User: How does this antibody Fv sit on its target, a bacterial Na/Pi-cotransporter II-like protein?

Target: MVKKVLMCMIKMIDILESRQNLPAAGEVLYSSIKEAIQKNDKLSIDMEGVTSLPSILLNVSIGRIIDEDGVNTLKQYVSFVNITQQQAMRLRDYLNRYEQA

Starting design: VH: EVQLVQSGAEVKKPGASVKVSCKASGYTFTDANIHWVRQAPGQGLEWIGYIIPYNDYTTYARKFQGRVTMTADTSTSTVYMELSSLRSEDTAVYYCARTSPRRFAKLDYWGQGTLVTVSS VL: DVQVTQSPSSLSASVGDRVTITCRSSQSISAGSFLSYFSWYLHKPGKAPQLLIYETSKRASGVPDRFSGSGSGTDFTLTISSLQPEDFATYYCQQLSIESSTFGQGTKVEIK

Modelled complex:
Amino acid sequence: MVKKVLMCMIKMIDILESRQNLPAAGEVLYSSIKEAIQKNDKLSIDMEGVTSLPSILLNVSIGRIIDEDGVNTLKQYVSFVNITQQQAMRLRDYLNRYEQA
Amino acid sequence: EVQLVQSGAEVKKPGASVKVSCKASGYTFTDANIHWVRQAPGQGLEWIGYIIPYNDYTTYARKFQGRVTMTADTSTSTVYMELSSLRSEDTAVYYCARTSPRRFAKLDYWGQGTLVTVSS
Amino acid sequence: DVQVTQSPSSLSASVGDRVTITCRSSQSISAGSFLSYFSWYLHKPGKAPQLLIYETSKRASGVPDRFSGSGSGTDFTLTISSLQPEDFATYYCQQLSIESSTFGQGTKVEIK
């Protein structure tokens, strides 16, 4: 049996550039993560080229996954790759809201 | 070519402070962060903390909280690490290392190391 | 704080051998620990550490393809497919997050 080593990958910048608005982009990201969870596949989100992560985008995507499935499920299925310091700090700050609430 | 050049070896007495410099060249200084890592004789690598020269943000390992201060001077492209209240256990080679500007988890260039000896 | 346990602490090998080094990290309950990344370094006496692998499996520039990294969750592996004379050194893994970092204890690879 060949163990699948290659994780599925989506480019965040492609999602952001292909949609008319941030809620629509967030829905695409949300659906991609839900599909990965359903299929028991890991998903890598490529952060190359992303300049901002507004709350509207994150609330519709990452935040909704946390509300529905929990932070540990998100950690199990999702990795952020090619990430800059600013992007990582933004995501860390967003995730910490759930620890405090 | 990216280079990190550190200040020379230091000999200190217990209770003193030491300030090690790390001068960067070959890239835009404010585009990357500087980490400090040390190795005591016969020991492994130990992370001390990092500084973001762009805005002077710092974070330090809990072990060093209250004893370490990192600063950046953008006019000279130099980062400093000051360790106070020195003990013999602080004898080590101290390294600076930069992050790649595009990957925060990629420490791609390292300084040559600075030996700090703390003896009575 | 994340704990990182590296094994073995030392090993003896011959040129041409396949070498495998492992690191295991403790699990963190903090939401911020989600953004955690593993790297591997080679370190020789009198020289600065050299980055080999970052983000689990990405090879740093100029690093030969005999070095590969893998892992997921809490278990991470460095593999040297065919050991060369210049590969006798001490190897370290590193876990890094925004708030903290931890190195493994090191693995000394010695000539048999």
């Amino acid at each position: 049996m060949v163990k699948k080593v290659l994780m599925c990958m989506i480019k965040m910048i492609d999602i952001l550039e292909s949609r008319q608005n941030l809620p629509a982009a967030g829905e695409v990201l949300y659906s991609s993560i839900k599909e990965a969870i359903q299929k028991n596949d890991k998903l890598s989100i490529d952060m190359e080229g992303v300049t901002s992560l507004p709350s509207i985008l994150l609330n519709v995507s990452i935040g909704r996954i946390i509300d529905e499935d929990g932070v540990n499920t998100l950690k199990q299925y999702v990795s952020f790759v090619n990430i800059t310091q600013q992007q990582a700090m933004r995501l860390r700050d967003y995730l910490n809201r759930y620890e405090q609430a | 070519e990216v280079q990190l050049v550190q200040s020379g070896a230091e000999v200190k007495k217990p209770g003193a402070s030491v300030k090690v410099s790390c001068k960067a060249s070959g890239y835009t200084f404010t585009d990357a962060n500087i980490h400090w890592v040390r190795q005591a004789p016969g020991q492994g690598l130990e992370w001390i903390g990092y500084i973001i020269p762009y805005n002077d943000y710092t974070t330090y390992a809990r072990k060093f909280q209250g004893r370490v201060t990192m600063t950046a001077d953008t006019s000279t492209s130099t980062v400093y690490m000051e360790l106070s209240s020195l003990r013999s256990e602080d004898t080590a080679v101290y390294y600076c290392a930069r992050t790649s500007p595009r990957r925060f988890a990629k420490l791609d260039y390292w300084g040559q190391g600075t030996l700090v000896t703390v003896s009575s | 704080d994340v704990q990182v346990t590296q094994s073995p602490s030392s090993l003896s090998a011959s040129v041409g051998d396949r070498v495998t080094i492992t690191c295991r990290s403790s699990q963190s309950i903090s939401a911020g620990s989600f953004l955690s990344y593993f790297s591997w370094y080679l370190h020789k006496p009198g020289k600065a550490p050299q980055l080999l692998i970052y983000e689990t499996s990405k090879r740093a520039s100029g690093v030969p393809d005999r070095f590969s990294g893998s892992g997921s969750g809490t278990d991470f592996t460095l593999t040297i497919s065919s050991l060369q004379p210049e590969d006798f050194a001490t190897y370290y893994c590193q876990q890094l997050s925004i708030e903290s970092s931890t190195f493994g204890q090191g693995t000394k690879v010695e000539i048999k």

Advisor: All structures and outcomes here come from computation, not measurement. Numbering is sequential along each chain, and binder residues are marked heavy or light.

Heavy N33, Y50 and I52 gather around target Q85, while heavy F104 forms a backbone-to-backbone hydrogen bond with target I83. Light L35, I98 and E99 face the target helix carrying A88 and R92.

User: Light L35 rests against target F80, A88, L91 and R92. What does L35->F do?

Advisor: It is expected to reduce affinity sharply, so the start remains the running best. No reliable pose emerges; the ring may be too bulky for this space.

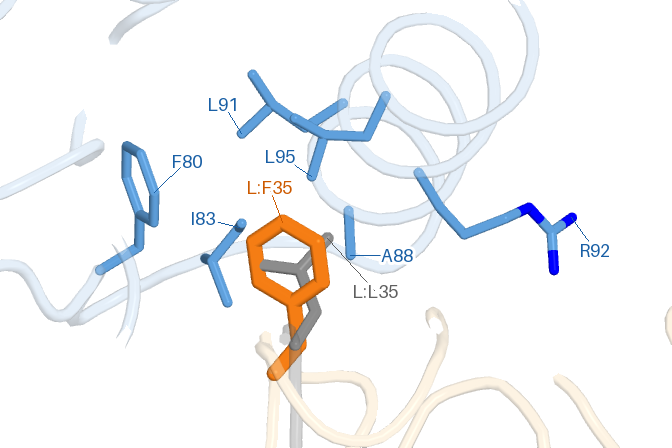
Light L35->F near target F80, A88, L91 and R92, with the old side chain gray, the new one orange and target residues blue. Each close-up shows one of several predicted models, with close polar atoms joined by dashes; some don't hold up in repeat predictions, and the text doesn't count them.

User: Light I98 touches target A88, M89 and R92. How about I98->R?

Advisor: This candidate badly underperforms in silico and cannot be placed confidently. Arginine probably clashes in charge with target R92 while giving up nonpolar packing.

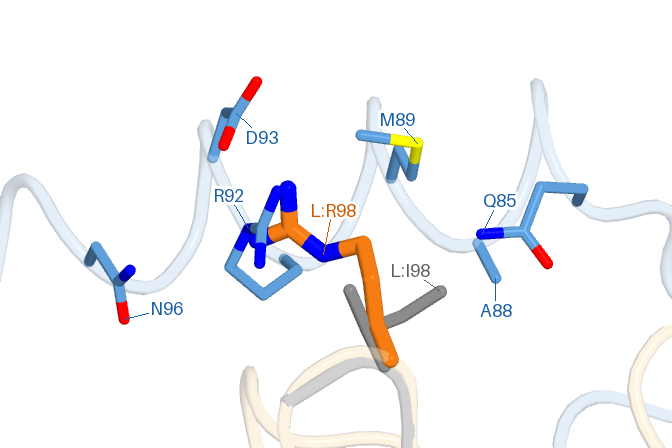
Light I98->R, overlaid on the earlier pose, near target A88, M89 and R92.

User: And heavy Y57->W, where tyrosine leans on target M89?

Advisor: The replacement is predicted to be neutral and is not kept. Tryptophan finds no stable contact, and light S28 loses its hydrogen bond to target K75, suggesting that neither original contact is essential.

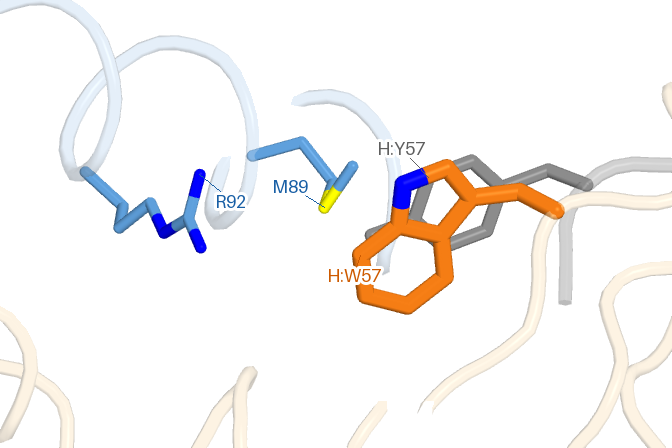
Heavy Y57->W beside target M89 and R92.

User: Heavy R103 forms a salt bridge with target E48 and hydrogen-bonds to target N82. Light Y37 bonds to the target's F80 backbone and touches its I83. What about heavy R103->Y + light Y37->F?

Advisor: The pair is predicted to be strongly deleterious, with no dependable pose. Removing the light-chain hydroxyl or adding the heavy-chain ring could be responsible; this candidate cannot separate them.

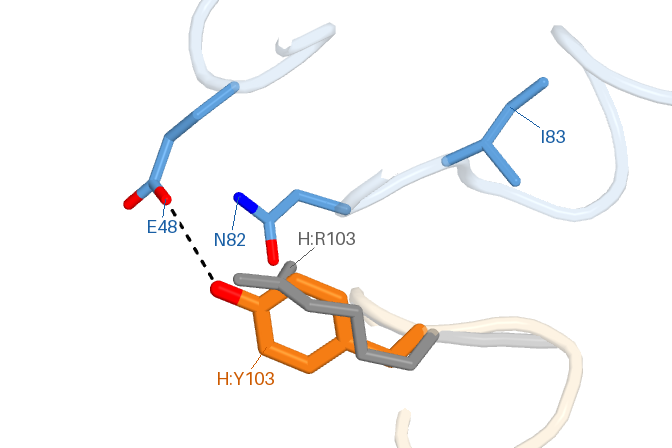
Heavy R103->Y near target E48, N82 and I83.

User: Light E99 makes a salt bridge with target R92. What follows from E99->R?

Advisor: A large loss of affinity is expected. The pose is uncertain, but reversing the charge plausibly turns attraction into repulsion.

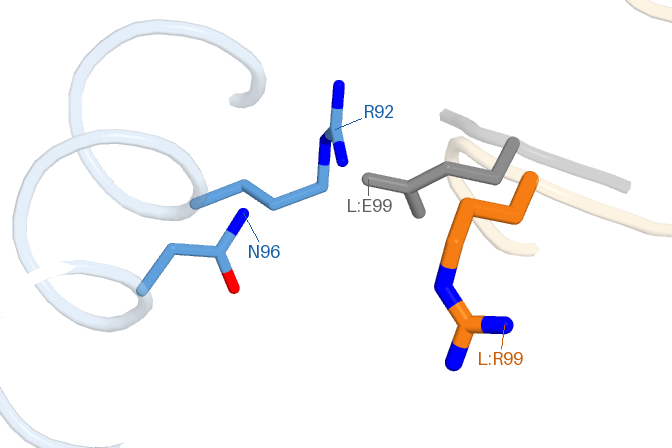
Light E99->R beside target R92 and N96.

User: What if heavy R103->T replaces the arginine that meets target E48 and N82?

Advisor: It performs about equally in silico, so the start stays. Threonine only grazes target N82 and I83, implying that the salt bridge from this position is dispensable.

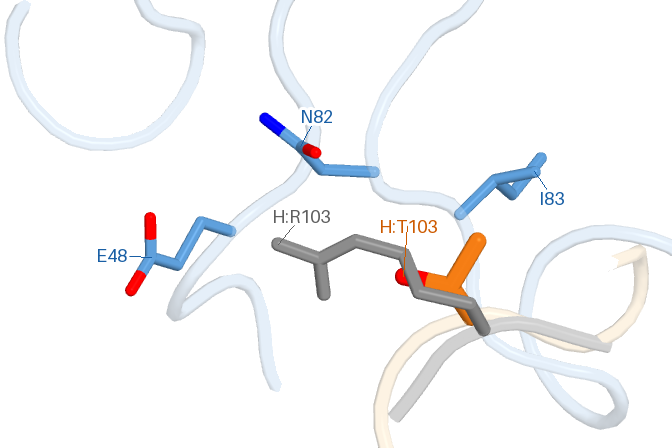
Heavy R103->T with target E48, N82 and I83.

User: Heavy R103->N + light G32->E changes that same arginine and a glycine whose backbone bonds to target N96. How does it fare?

Advisor: It is expected to enhance affinity and becomes the running best. Asparagine brushes target N82 and I83, and glutamate has no consistent partner. Light E55 gains packing on target V81, while some light-chain contacts with target K75, F80 and L95 disappear. These shifts do not explain the gain, and neither replacement can be credited alone.

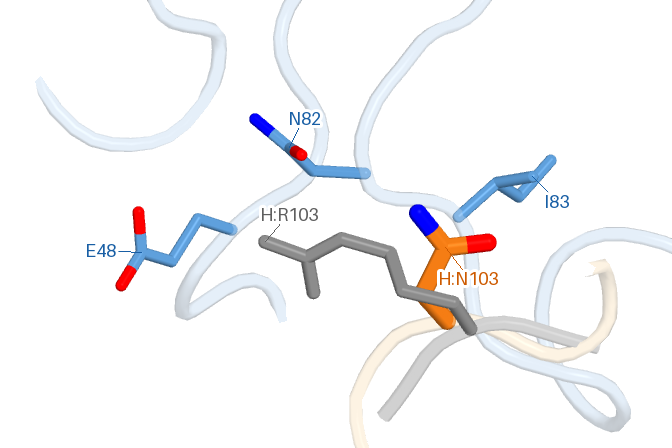
Heavy R103->N near target E48, N82 and I83.

User: What does light I98->L do, where isoleucine meets target A88, M89 and R92?

Advisor: It is predicted to be beneficial and is carried forward. Leucine touches the same residues, although heavy Y50 and Y57 lose some packing. Moving the branch farther from the backbone may fit the helix better.

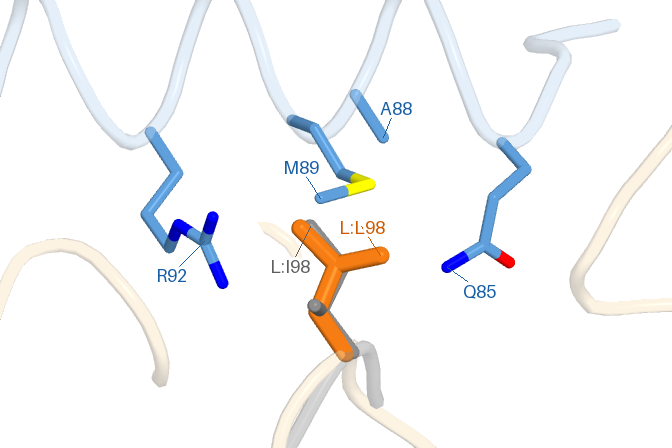
Light I98->L against target A88, M89 and R92.

User: Heavy N103 just reaches target N82 and I83. What about N103->L?

Advisor: It is expected to hurt greatly, so asparagine stays. Leucine packs against both residues, but heavy F104 loses its backbone bond to target I83 and its contact with target T84. The added packing seems to displace a more valuable neighbour.

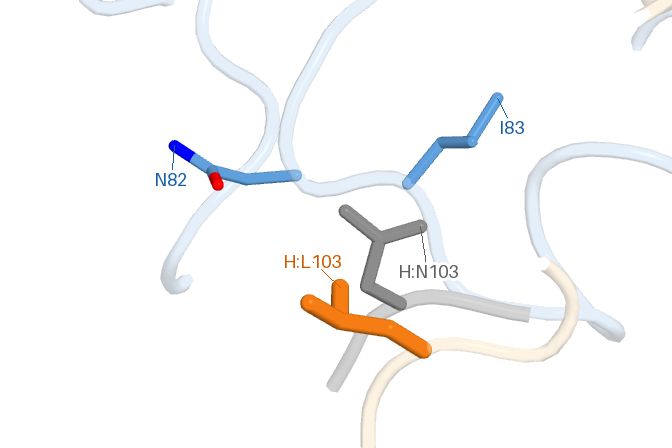
Heavy N103->L beside target N82 and I83.

User: Heavy N33 hydrogen-bonds to target Q85, and light L98 covers target A88, M89 and R92. How does heavy N33->Q + light L98->V compare?

Advisor: In silico, it underperforms the running best by a wide margin. Glutamine touches target Q85 without the hydrogen bond, and the shorter valine misses target R92. Either change in length could matter.

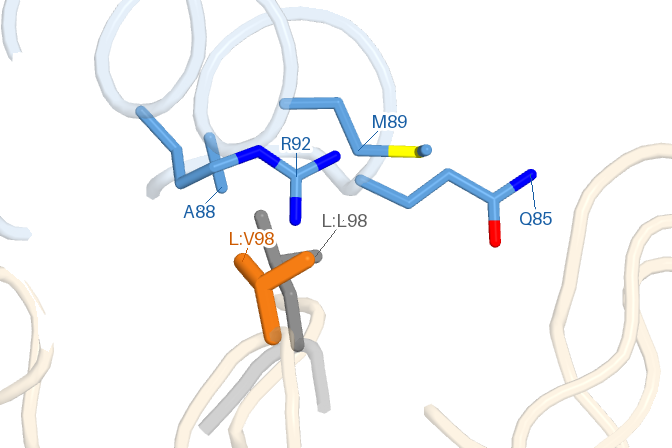
Light L98->V near target Q85, A88, M89 and R92.

User: Heavy I52 lies against target Q85. What happens with I52->Y?

Advisor: This candidate outperforms the running best in silico and takes its place. Tyrosine spans target Q85, Q86 and M89 and hydrogen-bonds to that Q86, while heavy N33, Y50 and Y57 gain packing. A broad ring with a polar tip probably suits this partly polar surface.

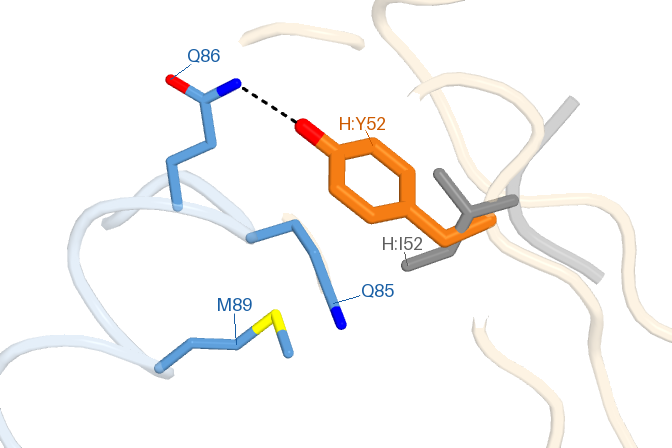
Heavy I52->Y against target Q85, Q86 and M89.

User: Heavy P101 skims target T84, while light L35 contacts target A88, L91 and R92. And heavy P101->V + light L35->I?

Advisor: Together they are expected to reduce affinity and are dropped. Valine still skims target T84, but isoleucine only grazes target I83, A88 and R92. Looser helix packing is a plausible cause, though losing proline's rigidity may contribute.

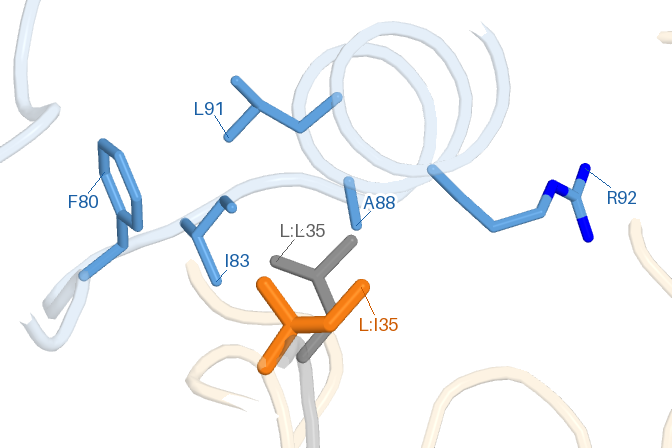
Light L35->I among target I83, A88, L91 and R92.

User: Heavy N33 both bonds to and presses against target Q85. What does N33->A do?

Advisor: Predicted affinity hardly changes, and asparagine is retained. Alanine scarcely reaches target Q85, but heavy Y54 gains contact with target Q86, perhaps compensating.

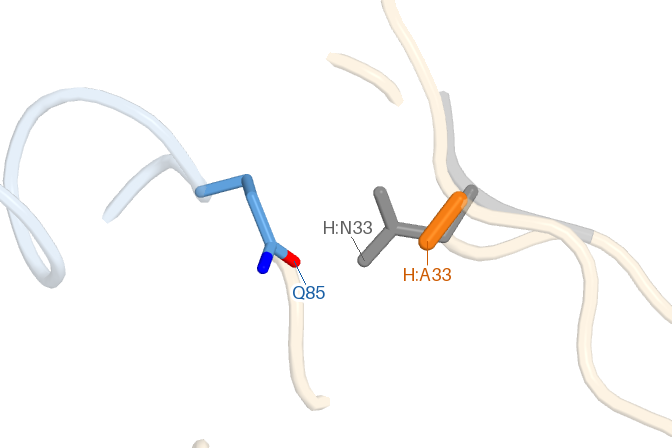
Heavy N33->A beside target Q85.

User: How about heavy Y57->L, at the contact with target M89?

Advisor: It is expected neither to help nor to hurt, so tyrosine stays. Leucine meets target R92, heavy Y50 shifts from target Q85 to target M89 and R92, and heavy Y52 leaves target Q85. The gains and losses apparently balance.

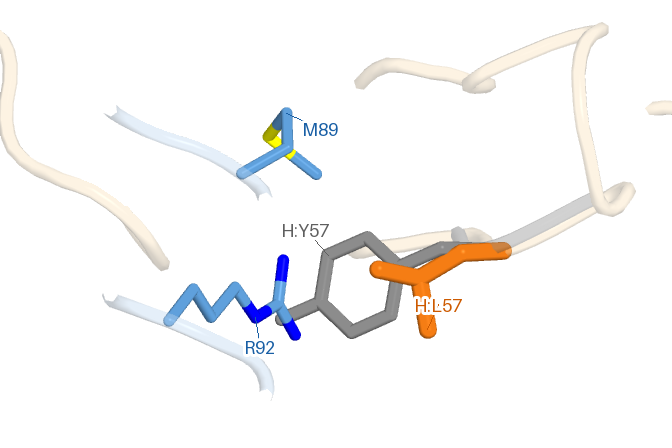
Heavy Y57->L near target M89 and R92, with the old binder overlaid on the new pose.

User: Light L98 sits on target A88, M89 and R92. What about L98->H?

Advisor: The replacement is predicted to be highly deleterious and is discarded. Histidine keeps those contacts and adds a hydrogen bond to target Q85, but light L35 loses target L91. Burying a polar ring may cost more than the bond returns.

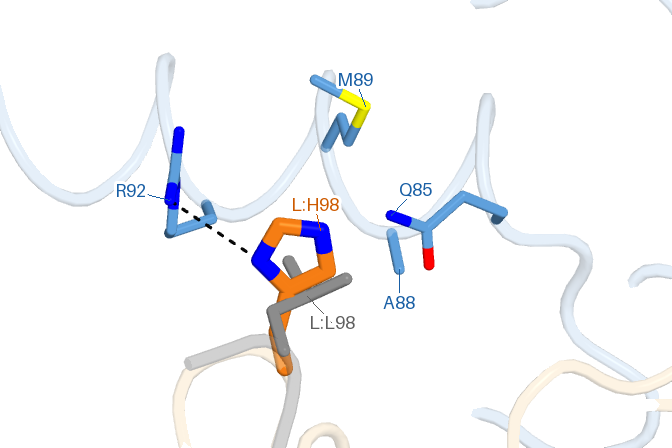
Light L98->H with target Q85, A88, M89 and R92.

User: Light E32 has no regular partner, and light E99 pairs with target R92. What comes of light E32->D + light E99->D?

Advisor: The pair is predicted to be neutral, leaving the running best unchanged. Light D32 remains unengaged and light D99 preserves the salt bridge, where charge seems to matter more than length.

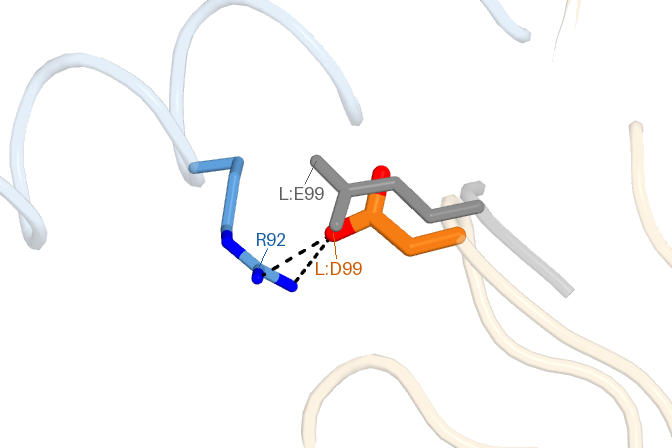
Light E99->D beside target R92.

User: Light F34 touches target K75 and L95. How does F34->Q fare?

Advisor: It is expected to hurt and is not adopted. Glutamine contacts target L74, K75, F80 and L95 and bonds to the target backbone at K75 and V78. Those bonds may not repay the cost of stripping water from an amide and losing the hydrophobic ring.

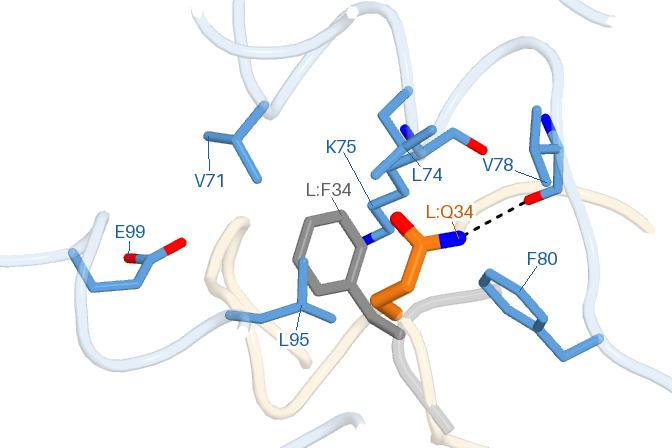
Light F34->Q among target L74, K75, V78, F80 and L95.

User: Which design is best overall, and what does this target want?

Advisor: The best carries heavy I52->Y + heavy R103->N + light G32->E + light I98->L, and far outperforms the start in silico.

Its sequence: VH: EVQLVQSGAEVKKPGASVKVSCKASGYTFTDANIHWVRQAPGQGLEWIGYIYPYNDYTTYARKFQGRVTMTADTSTSTVYMELSSLRSEDTAVYYCARTSPRNFAKLDYWGQGTLVTVSS VL: DVQVTQSPSSLSASVGDRVTITCRSSQSISAESFLSYFSWYLHKPGKAPQLLIYETSKRASGVPDRFSGSGSGTDFTLTISSLQPEDFATYYCQQLSLESSTFGQGTKVEIK

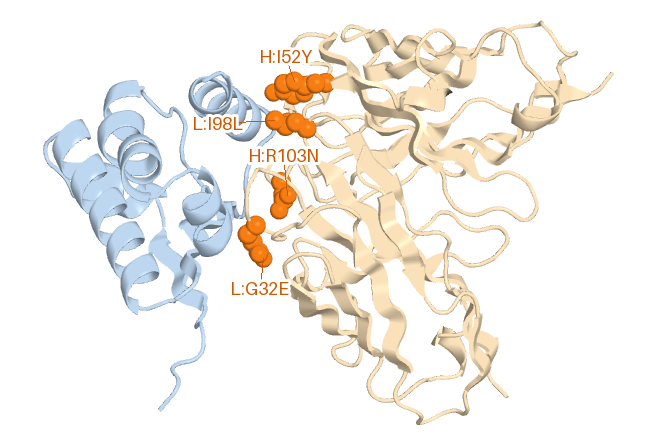
The whole final complex, with the target pale blue, the binder pale orange and side chains that differ from the start as orange spheres.

The predictions favor leucines at light 35 and 98 against the target helix around A88, an acid at light 99 opposite target R92, and phenylalanine at light 34. They also favor tyrosine at heavy 52, joining heavy Y50 around target Q85. Heavy F104, light Y37 and light E55 hold the target's backbone in the model, so their hydrogen bonds look worth preserving.

There is some latitude: heavy 57 tolerates tryptophan or leucine, heavy 33 alanine, and light 32 either acid. Heavy 103 accepts small polar side chains, but not leucine. The predictions argue against positive charge beside target R92, rings at light 35 or 98, and trading hydrophobic packing for extra hydrogen bonds.